Shaping an antibody Fv against a Leifsonia transcriptional regulator

The starting design is an antibody Fv, modelled with VL CDR2 lying along a strand and a helix of its target and VH CDR3 reaching in beside it. The target is a Leifsonia transcriptional regulator with an XRE-family HTH domain, possibly only one domain of that protein.

Target sequence: MEVAMSLVARIDSPESLGRAIEQARLLRGLSQRELARMLGTDQKYVWELENGKSTVAIQRLLRASDLLGVTLLAELDEKGTDQ

Starting design: VH: QVQLKQSGAELVRPGASVKLSCKASGYNITNYATNWLKKRPGQGLEWIARIDPGNGETYYNENFKDKATLTAEKSSSNVYMQLSSLTSEDSAVYFCARSSASIENYPIQIFHVWGTGTTVTVSS VL: DIVMTQSQKFMSTSGGDRVSITCKTSQNDSNKWAWFQQKPGQSPKLLIYSQLFMRTGVSDRFTGSGSGTEFIFTISYAQSEDLADYFCHQNPHDPATFGAGTKLELK

In silico complex, binder last:
């Protein structure tokens, strides 16, 4: 029996988090501008987020996770289809 | 259990045509695109074409537009590729592979689910 | 068409060593590339997408890295089960194109 396949990324830095968001956006066929509209922000903010710009809160969350041996994972849904 | 099963090996003469099949199970083929790819020894995979059975649209690599024709039969969950006017250059293993259906300006092709491959040998 | 070039057709391992396979692209904005493994008589198997995502069940010995026009697939310590062809792929640009492959062999 074959289980549904997933693509999984380990999130250990603002850069890996940003890359995961970028790939998820692209899988849905969204431009940075469109995602920015959905978030109520501008394209520059989305570009910075996807390139690893982060807040102190995010940095500390990731650091604490690393120090405590908590593995953060991002999973892309490979079925990636509309209804 | 998502699977793509392909028809068996083909031995054909130059100038003939062959129709290869790819049967999907474990998912609805109208929700995904089905791609066909060619593999010859020592060469990279070549993307031939894809079909979106949901809307019936097909997209062909320019290098294969006069060689390959894709069709789908939704009721049997089959996708077909017909190769025409066969030459020795067409001897290869042909794979079908699933990808997401094209729905926006950025069609992303993740080839995660592959068929078993069909070897076509064109002999004189 | 985007050309994917793997300059090394063969690589050798004695087991336990670090193996790096390089792929170069002809265009400098491809963010959506993948690494595949293919063993004789089998279908290609996606290992890594976008240097970050791994297929579930793939060993953490496999990593992808690189930027711009050069991408590197690394096996941190090679095992006999890793003997296979490895090839790169890009898909944001039509047509999807693939490297010719690098065969990992035992010394």
């Amino acid at each position: 029996m074959e289980v549904a396949m997933s693509l999984v990324a380990r999130i250990d830095s603002p850069e890996s988090l940003g890359r995961a968001i970028e790939q998820a956006r692209l899988l849905r066929g969204l431009s940075q501008r469109e995602l920015a509209r959905m978030l109520g922000t501008d394209q520059k903010y989305v570009w910075e987020l996807e390139n690893g710009k982060s807040t102190v809160a995010i940095q500390r969350l990731l650091r604490a996770s690393d120090l405590l041996g908590v593995t953060l994972l991002a999973e892309l849904d490979e079925k990636g289809t509309d209804q | 259990q998502v699977q793509l099963k392909q028809s068996g090996a083909e031995l054909v003469r130059p100038g003939a045509s062959v129709k290869l099949s790819c049967k999907a199970s474990g998912y609805n083929i109208t929700n995904y695109a089905t791609n066909w790819l060619k593999k010859r020894p020592g060469q990279g995979l070549e993307w031939i074409a894809r079909i979106d059975p949901g809307n019936g649209e097909t997209y062909y690599n320019e290098n294969f537009k006069d060689k390959a024709t894709l069709t789908a039969e939704k009721s049997s969950s089959n996708v077909y590729m017909q190769l025409s006017s066969l030459t020795s250059e067409d001897s290869a293993v042909y794979f079908c592979a699933r990808s997401s259906a094209s729905i926006e300006n950025y069609p992303i092709q993740i080839f995660h689910v592959w068929g078993t491959g069909t070897t076509v040998t064109v002999s004189s | 068409d985007i050309v994917m070039t793997q300059s090394q057709k063969f690589m050798s391992t004695s087991g336990g060593d670090r193996v790096s396979i390089t792929c170069k692209t002809s265009q400098n904005d491809s963010n959506k590339w993948a690494w595949f493994q293919q063993k004789p008589g089998q279908s290609p198997k996606l290992l890594i997408y976008s240097q970050l995502f791994m297929r579930t069940g793939v060993s953490d010995r496999f990593t992808g890295s690189g930027s711009g026009t050069e991408f590197i697939f690394t096996i941190s310590y090679a095992q006999s089960e890793d003997l296979a062809d490895y090839f790169c792929h890009q898909n944001p640009h039509d047509p999807a194109t693939f490297g010719a492959g690098t065969k990992l062999e035992l010394k």

All structures and outcomes here are computed, and none has been confirmed by experiment. Numbering is sequential along each chain. Binder residues carry VH or VL, and unprefixed residues are the target's.

VL M54 and VL T56 form backbone hydrogen bonds with V8 and S6. VL F53 nestles between the strand and helix, while VH I108 and VH I110 cover L26 and L27. Each mutant is compared with the parent sequence, the best design so far, which stays in place unless a mutant beats it.

What does VL N31D + VL Y49R do, when the asparagine grazes Q23 and the tyrosine rests on L7 and hydrogen-bonds to Q23? It is predicted to weaken binding. No reliable pose emerges, perhaps because arginine is a poor substitute for a ring against L7.

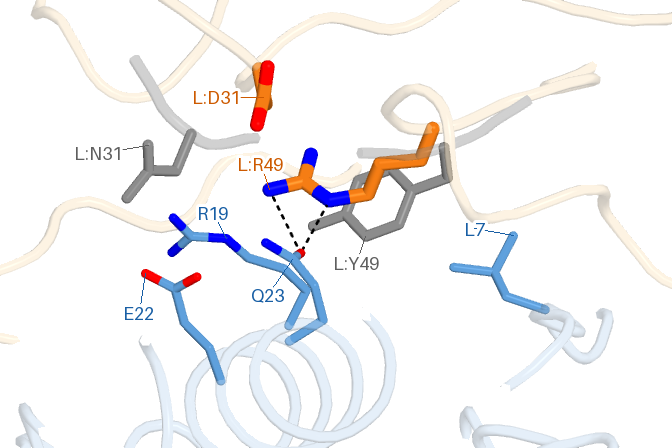
VL Y49R and VL N31D near L7, R19, E22 and Q23, with old side chains gray, new ones orange and target residues blue. Here and below, any dashes link polar atoms that lie close in one sampled model; a bond that most other predictions lack is treated as absent in the text.

How does VH I108V + VL K32D fare, given that both original residues touch L26 and the isoleucine also reaches L27? Predicted affinity is about the same. The shorter valine keeps only L26, while the aspartate hydrogen-bonds to Q23 and VL R55 gains a salt bridge with E2. Losses and gains may cancel.

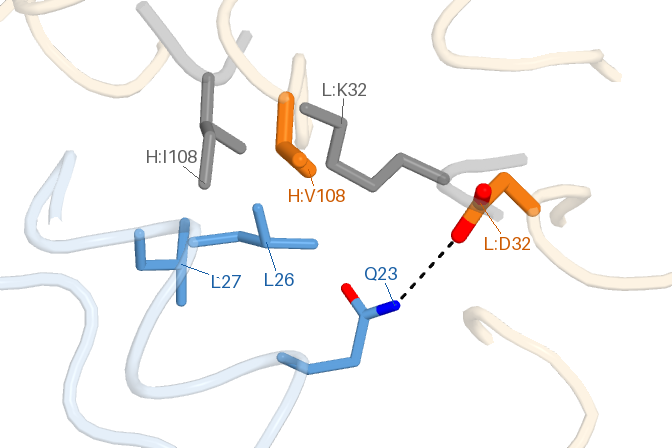
VL K32D and VH I108V beside Q23, L26 and L27.

VH Y32 contacts K79, and VL F53 lies among L7, V8, A9, A20, Q23 and L76. What follows from VH Y32L + VL F53Y? The mutant comes out behind in the prediction, without a dependable pose. A hydroxyl may fit badly in that largely nonpolar pocket, though leucine also cannot make the side-chain hydrogen bond of VH Y32.

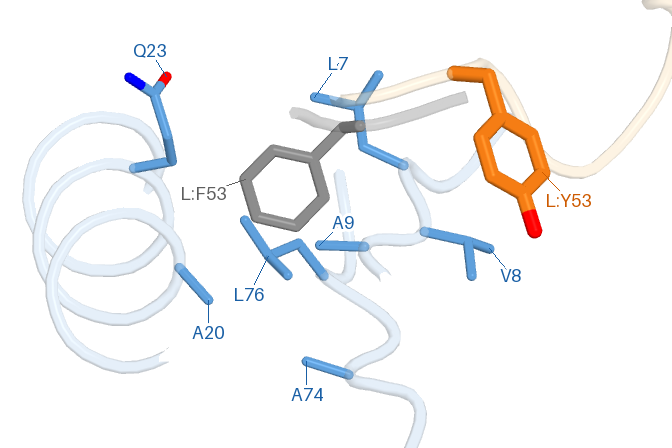
VL F53Y among L7, V8, A9, A20, Q23 and L76.

VH E104 skims R28 and G29, while VH H112 touches M5 and hydrogen-bonds to E78. What happens with VH E104K + VH H112F? The modelled interaction gets stronger, and this becomes the parent sequence. The lysine forms a salt bridge with E34, and the phenylalanine gives up the hydrogen bond but adds S6 and L7 to its packing. Either could explain the gain.

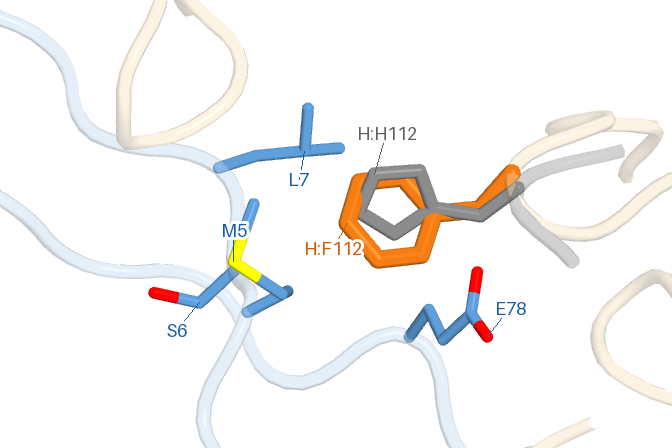
VH H112F with M5, S6, L7 and E78.

What about VL Y49D + VL L52Y, replacing the ring on L7 and Q23 and the leucine against A9, S16, R19 and A20? Predicted affinity decreases sharply, and no convincing pose remains. Charge beside L7 and extra bulk against the helix are both plausible causes.

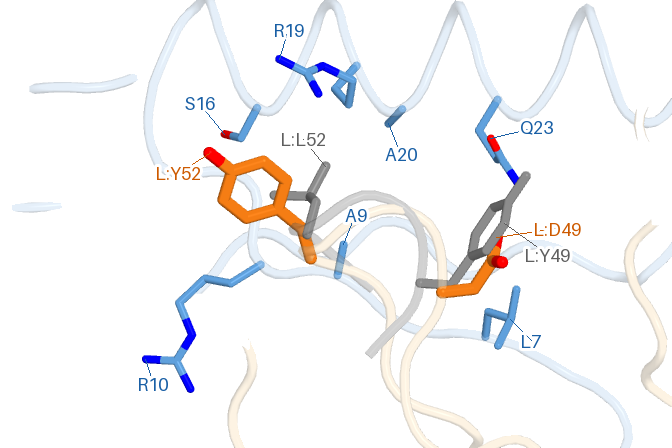
VL L52Y and VL Y49D around L7, A9, S16, R19, A20 and Q23.

VH Y32 now leans on E78 and K79, VL Q51 brushes R19, and VL M54 pairs with the V8 backbone. How does VH Y32V + VL Q51M + VL M54L compare? It is predicted to weaken binding. The backbone bond survives, but the valine and new methionine make no lasting contact and the E34 salt bridge disappears, which may account for the decline.

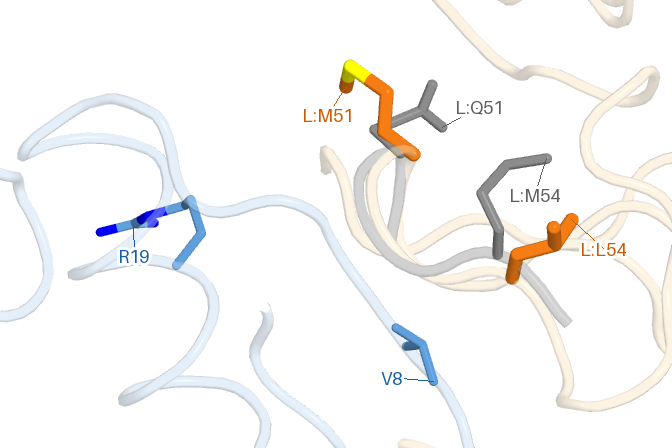
VL M54L and VL Q51M near V8 and R19.

What results from VH R98G + VH S100T + VL Y49E, which replaces a salt-bridge partner of E78, a serine barely reaching L27 and E78 through G80, and the ring on L7 and Q23? The modelled interaction gets weaker and the pose shifts. Threonine meets M5 and L27, but glycine cannot pair with E78 and glutamate retains only L7. The lost polar contacts probably matter.

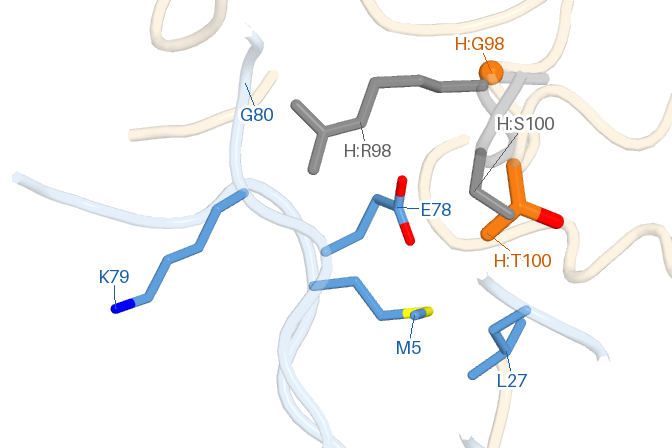
VH S100T and VH R98G with M5, L27, E78, K79 and G80.

VH S100 has only that light contact, and VH A101 and VH S102 have no steady partners. What does VH S100W + VH A101R + VH S102M bring? Predicted affinity increases, and all three mutations carry forward. Tryptophan spreads across L7, L27, L76, D77 and E78, the arginine backbone hydrogen-bonds to E78, and methionine stays unengaged. Filling a partly hydrophobic gap is a likely explanation, although the mutations are not tested separately.

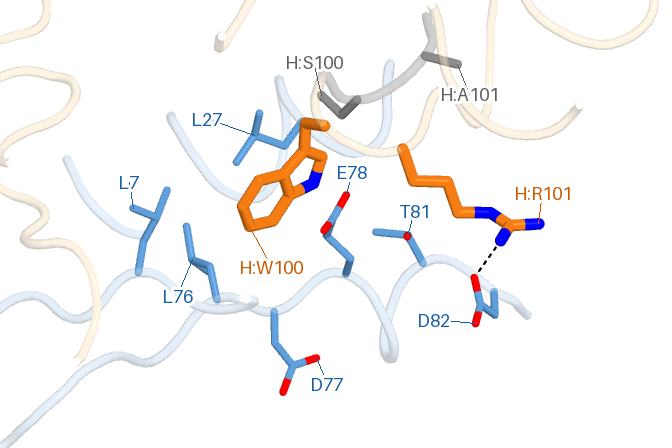
VH S100W and VH A101R near L7, L27, L76, D77, E78 and T81.

Where does VH Y106I + VL L52F + VL T56I lead, when the tyrosine grazes L26 and G29, the leucine sits between A9 and the helix, and the threonine hydrogen-bonds to S6? It comes out behind in the prediction. VH I106 loses touch, VL F52 exchanges A9 and A20 for E15, and VL I56 keeps the backbone pairing but lacks a hydroxyl. Poorer fit and lost hydrogen bonds may both contribute.

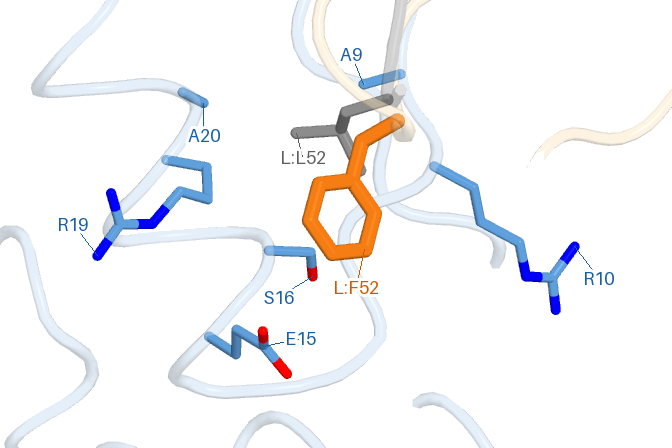
VL L52F with A9, E15, S16, R19 and A20.

VH I103 rests on R28 and T81, VL K32 skims E22, Q23 and L26, and VL A96 has no steady contact. What is the effect of VH I103D + VL K32A + VL A96H? It is predicted to strengthen binding and becomes the parent sequence. The new side chains touch little or nothing, and the bonds from VH R101 to E78 and VH K104 to E34 vanish. However, VL S30 and VL S50 gain backbone hydrogen bonds to Q23 and R19, so VL may settle better against the helix.

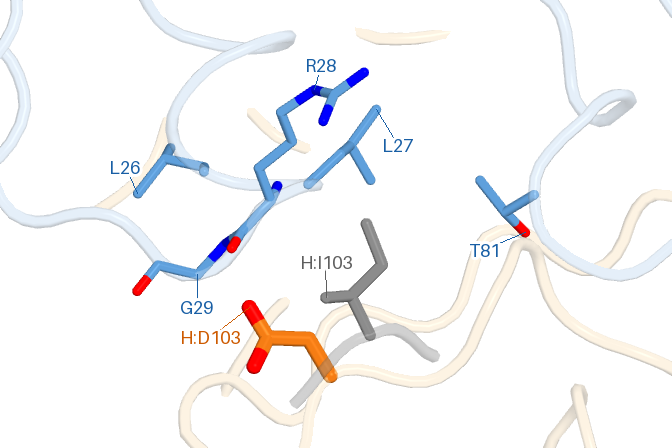
VH I103D near L26, L27, R28, G29 and T81.

Of the residues replaced in VH N31S + VL D29V + VL N31R, only VL N31 engages the target, touching R19 and hydrogen-bonding to E22. Which way does the mutant go? Predicted affinity decreases. Arginine forms a salt bridge with E22 but brings positive charge near R19, and the backbone bonds of VL S30 and VL S50 are lost. These costs may outweigh the new pairing.

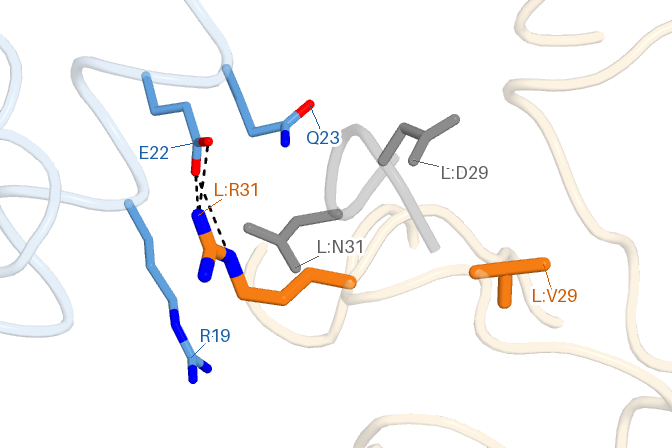
VL N31R and VL D29V beside R19, E22 and Q23.

VH Y27 has no steady partner, VH R101 touches T81, and VL L52 covers A9, S16 and R19. What comes of VH Y27T + VH R101L + VL L52K? The modelled interaction gets much weaker, with no trustworthy pose. Lysine near R10 and R19 may be repelled, though the other mutations could share responsibility.

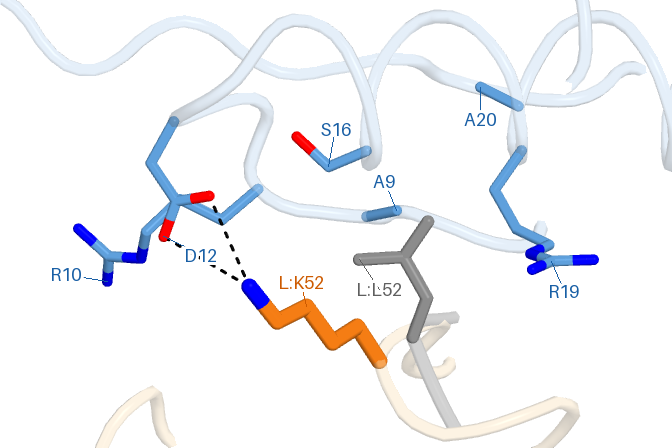
VL L52K among A9, R10, D12, S16, R19 and A20.

How does VH N31D + VH R101T + VL F53K turn out, replacing an unengaged asparagine, the arginine on T81 and the ring between strand and helix? It comes out far behind in the prediction. Aspartate gains a salt bridge with K79 and threonine brushes L27, but lysine makes only a backbone bond to V8. Losing the ring's broad packing is the likeliest cause.

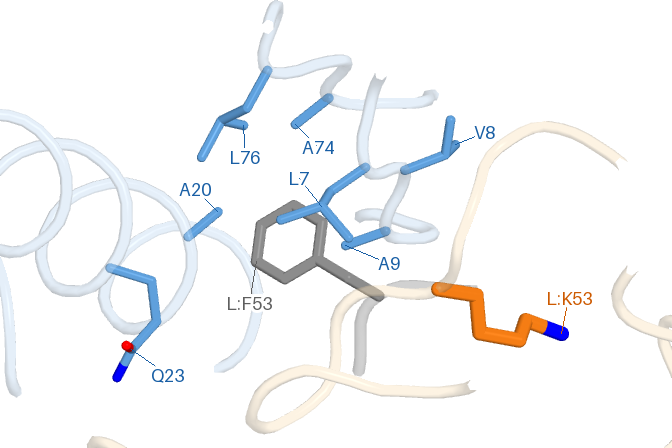
VL F53K with L7, V8, A9, A20, Q23 and L76.

VL S30 bonds to Q23 through its backbone, and VL R55 lightly touches A4, S6 and L7. What does VL S30T + VL R55F change? It is predicted to weaken binding. Phenylalanine settles on M5 and L7, but threonine merely grazes E22, suggesting that the added packing does not repay the lost Q23 bond.

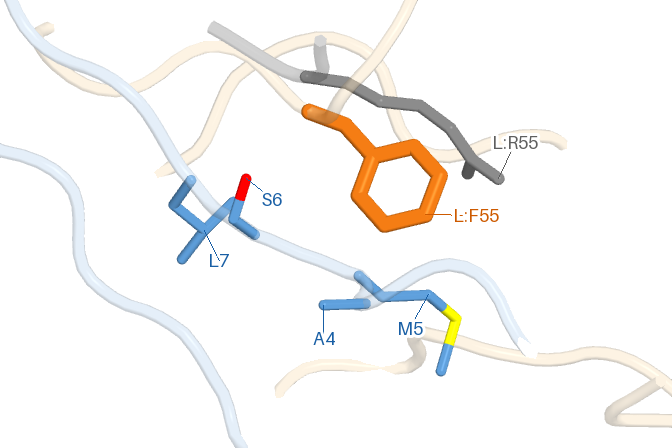
VL R55F beside A4, M5, S6 and L7.

What happens with VH W100T + VH F112M + VL N31R, where tryptophan covers L7 and L76 through E78, phenylalanine covers A4 through L7, and asparagine meets R19 and E22? Predicted affinity decreases. Methionine keeps most of its predecessor's contacts and arginine bonds to E22 and Q23, but threonine reaches only E78 and VL S30 loses its Q23 bond. This is consistent with a need for bulk at VH 100.

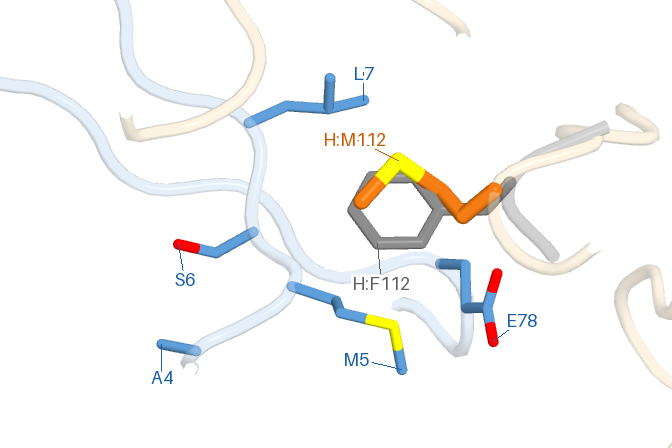
VH F112M with A4, M5, S6, L7 and E78.

How does VH N28T + VL S30E compare, replacing an asparagine without steady contacts and the serine whose backbone holds Q23? The modelled interaction is essentially unchanged, so the parent sequence stays. Threonine remains unengaged, while glutamate preserves the backbone bond and adds packing on L26. The contacts do not explain why that addition brings no gain.

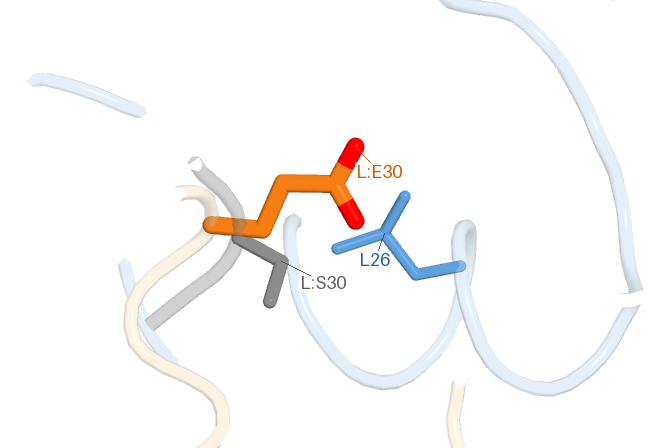
VL S30E next to L26.

The best design overall carries VH S100W + VH A101R + VH S102M + VH I103D + VH E104K + VH H112F + VL K32A + VL A96H. It comes out far ahead of the start in the prediction, with a moderately confident interface.

Final design: VH: QVQLKQSGAELVRPGASVKLSCKASGYNITNYATNWLKKRPGQGLEWIARIDPGNGETYYNENFKDKATLTAEKSSSNVYMQLSSLTSEDSAVYFCARSWRMDKNYPIQIFFVWGTGTTVTVSS VL: DIVMTQSQKFMSTSGGDRVSITCKTSQNDSNAWAWFQQKPGQSPKLLIYSQLFMRTGVSDRFTGSGSGTEFIFTISYAQSEDLADYFCHQNPHDPHTFGAGTKLELK

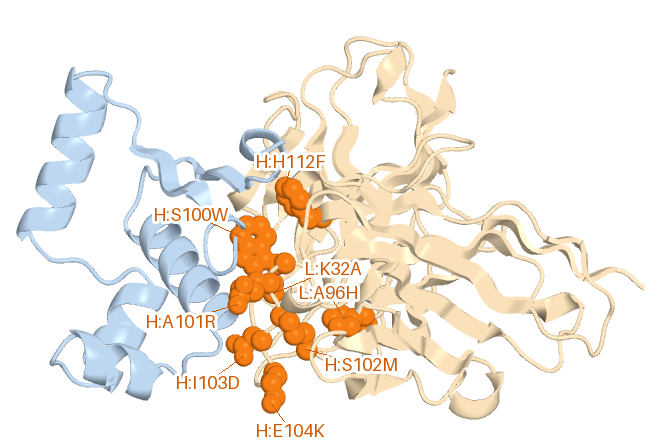
The whole final complex, with the target pale blue, the binder pale orange and side chains that differ from the start as orange spheres.

Because every mutant combines mutations, the preferences of single positions remain inferences. The predictions favor large hydrophobic side chains around L7: VL F53 between strand and helix, VH W100 reaching L76, VH F112 along A4 through L7, and VL Y49, which also hydrogen-bonds to Q23. Aliphatic side chains suit VL 52 against A9 and the helix, and VH 108 and VH 110 against L27.

Around that core, they favor backbone pairing from VL M54 and VL T56 to V8 and S6, the salt bridge from VH R98 to E78, neutral polar VL N31 beside R19 and E22, and backbone bonds from VL S30 and VL S50 to the helix. They argue against charge at VL 31, VL 49, VL 52 or VL 53, rings at VL 52, shrinking VH W100, and giving up core packing for a peripheral salt bridge.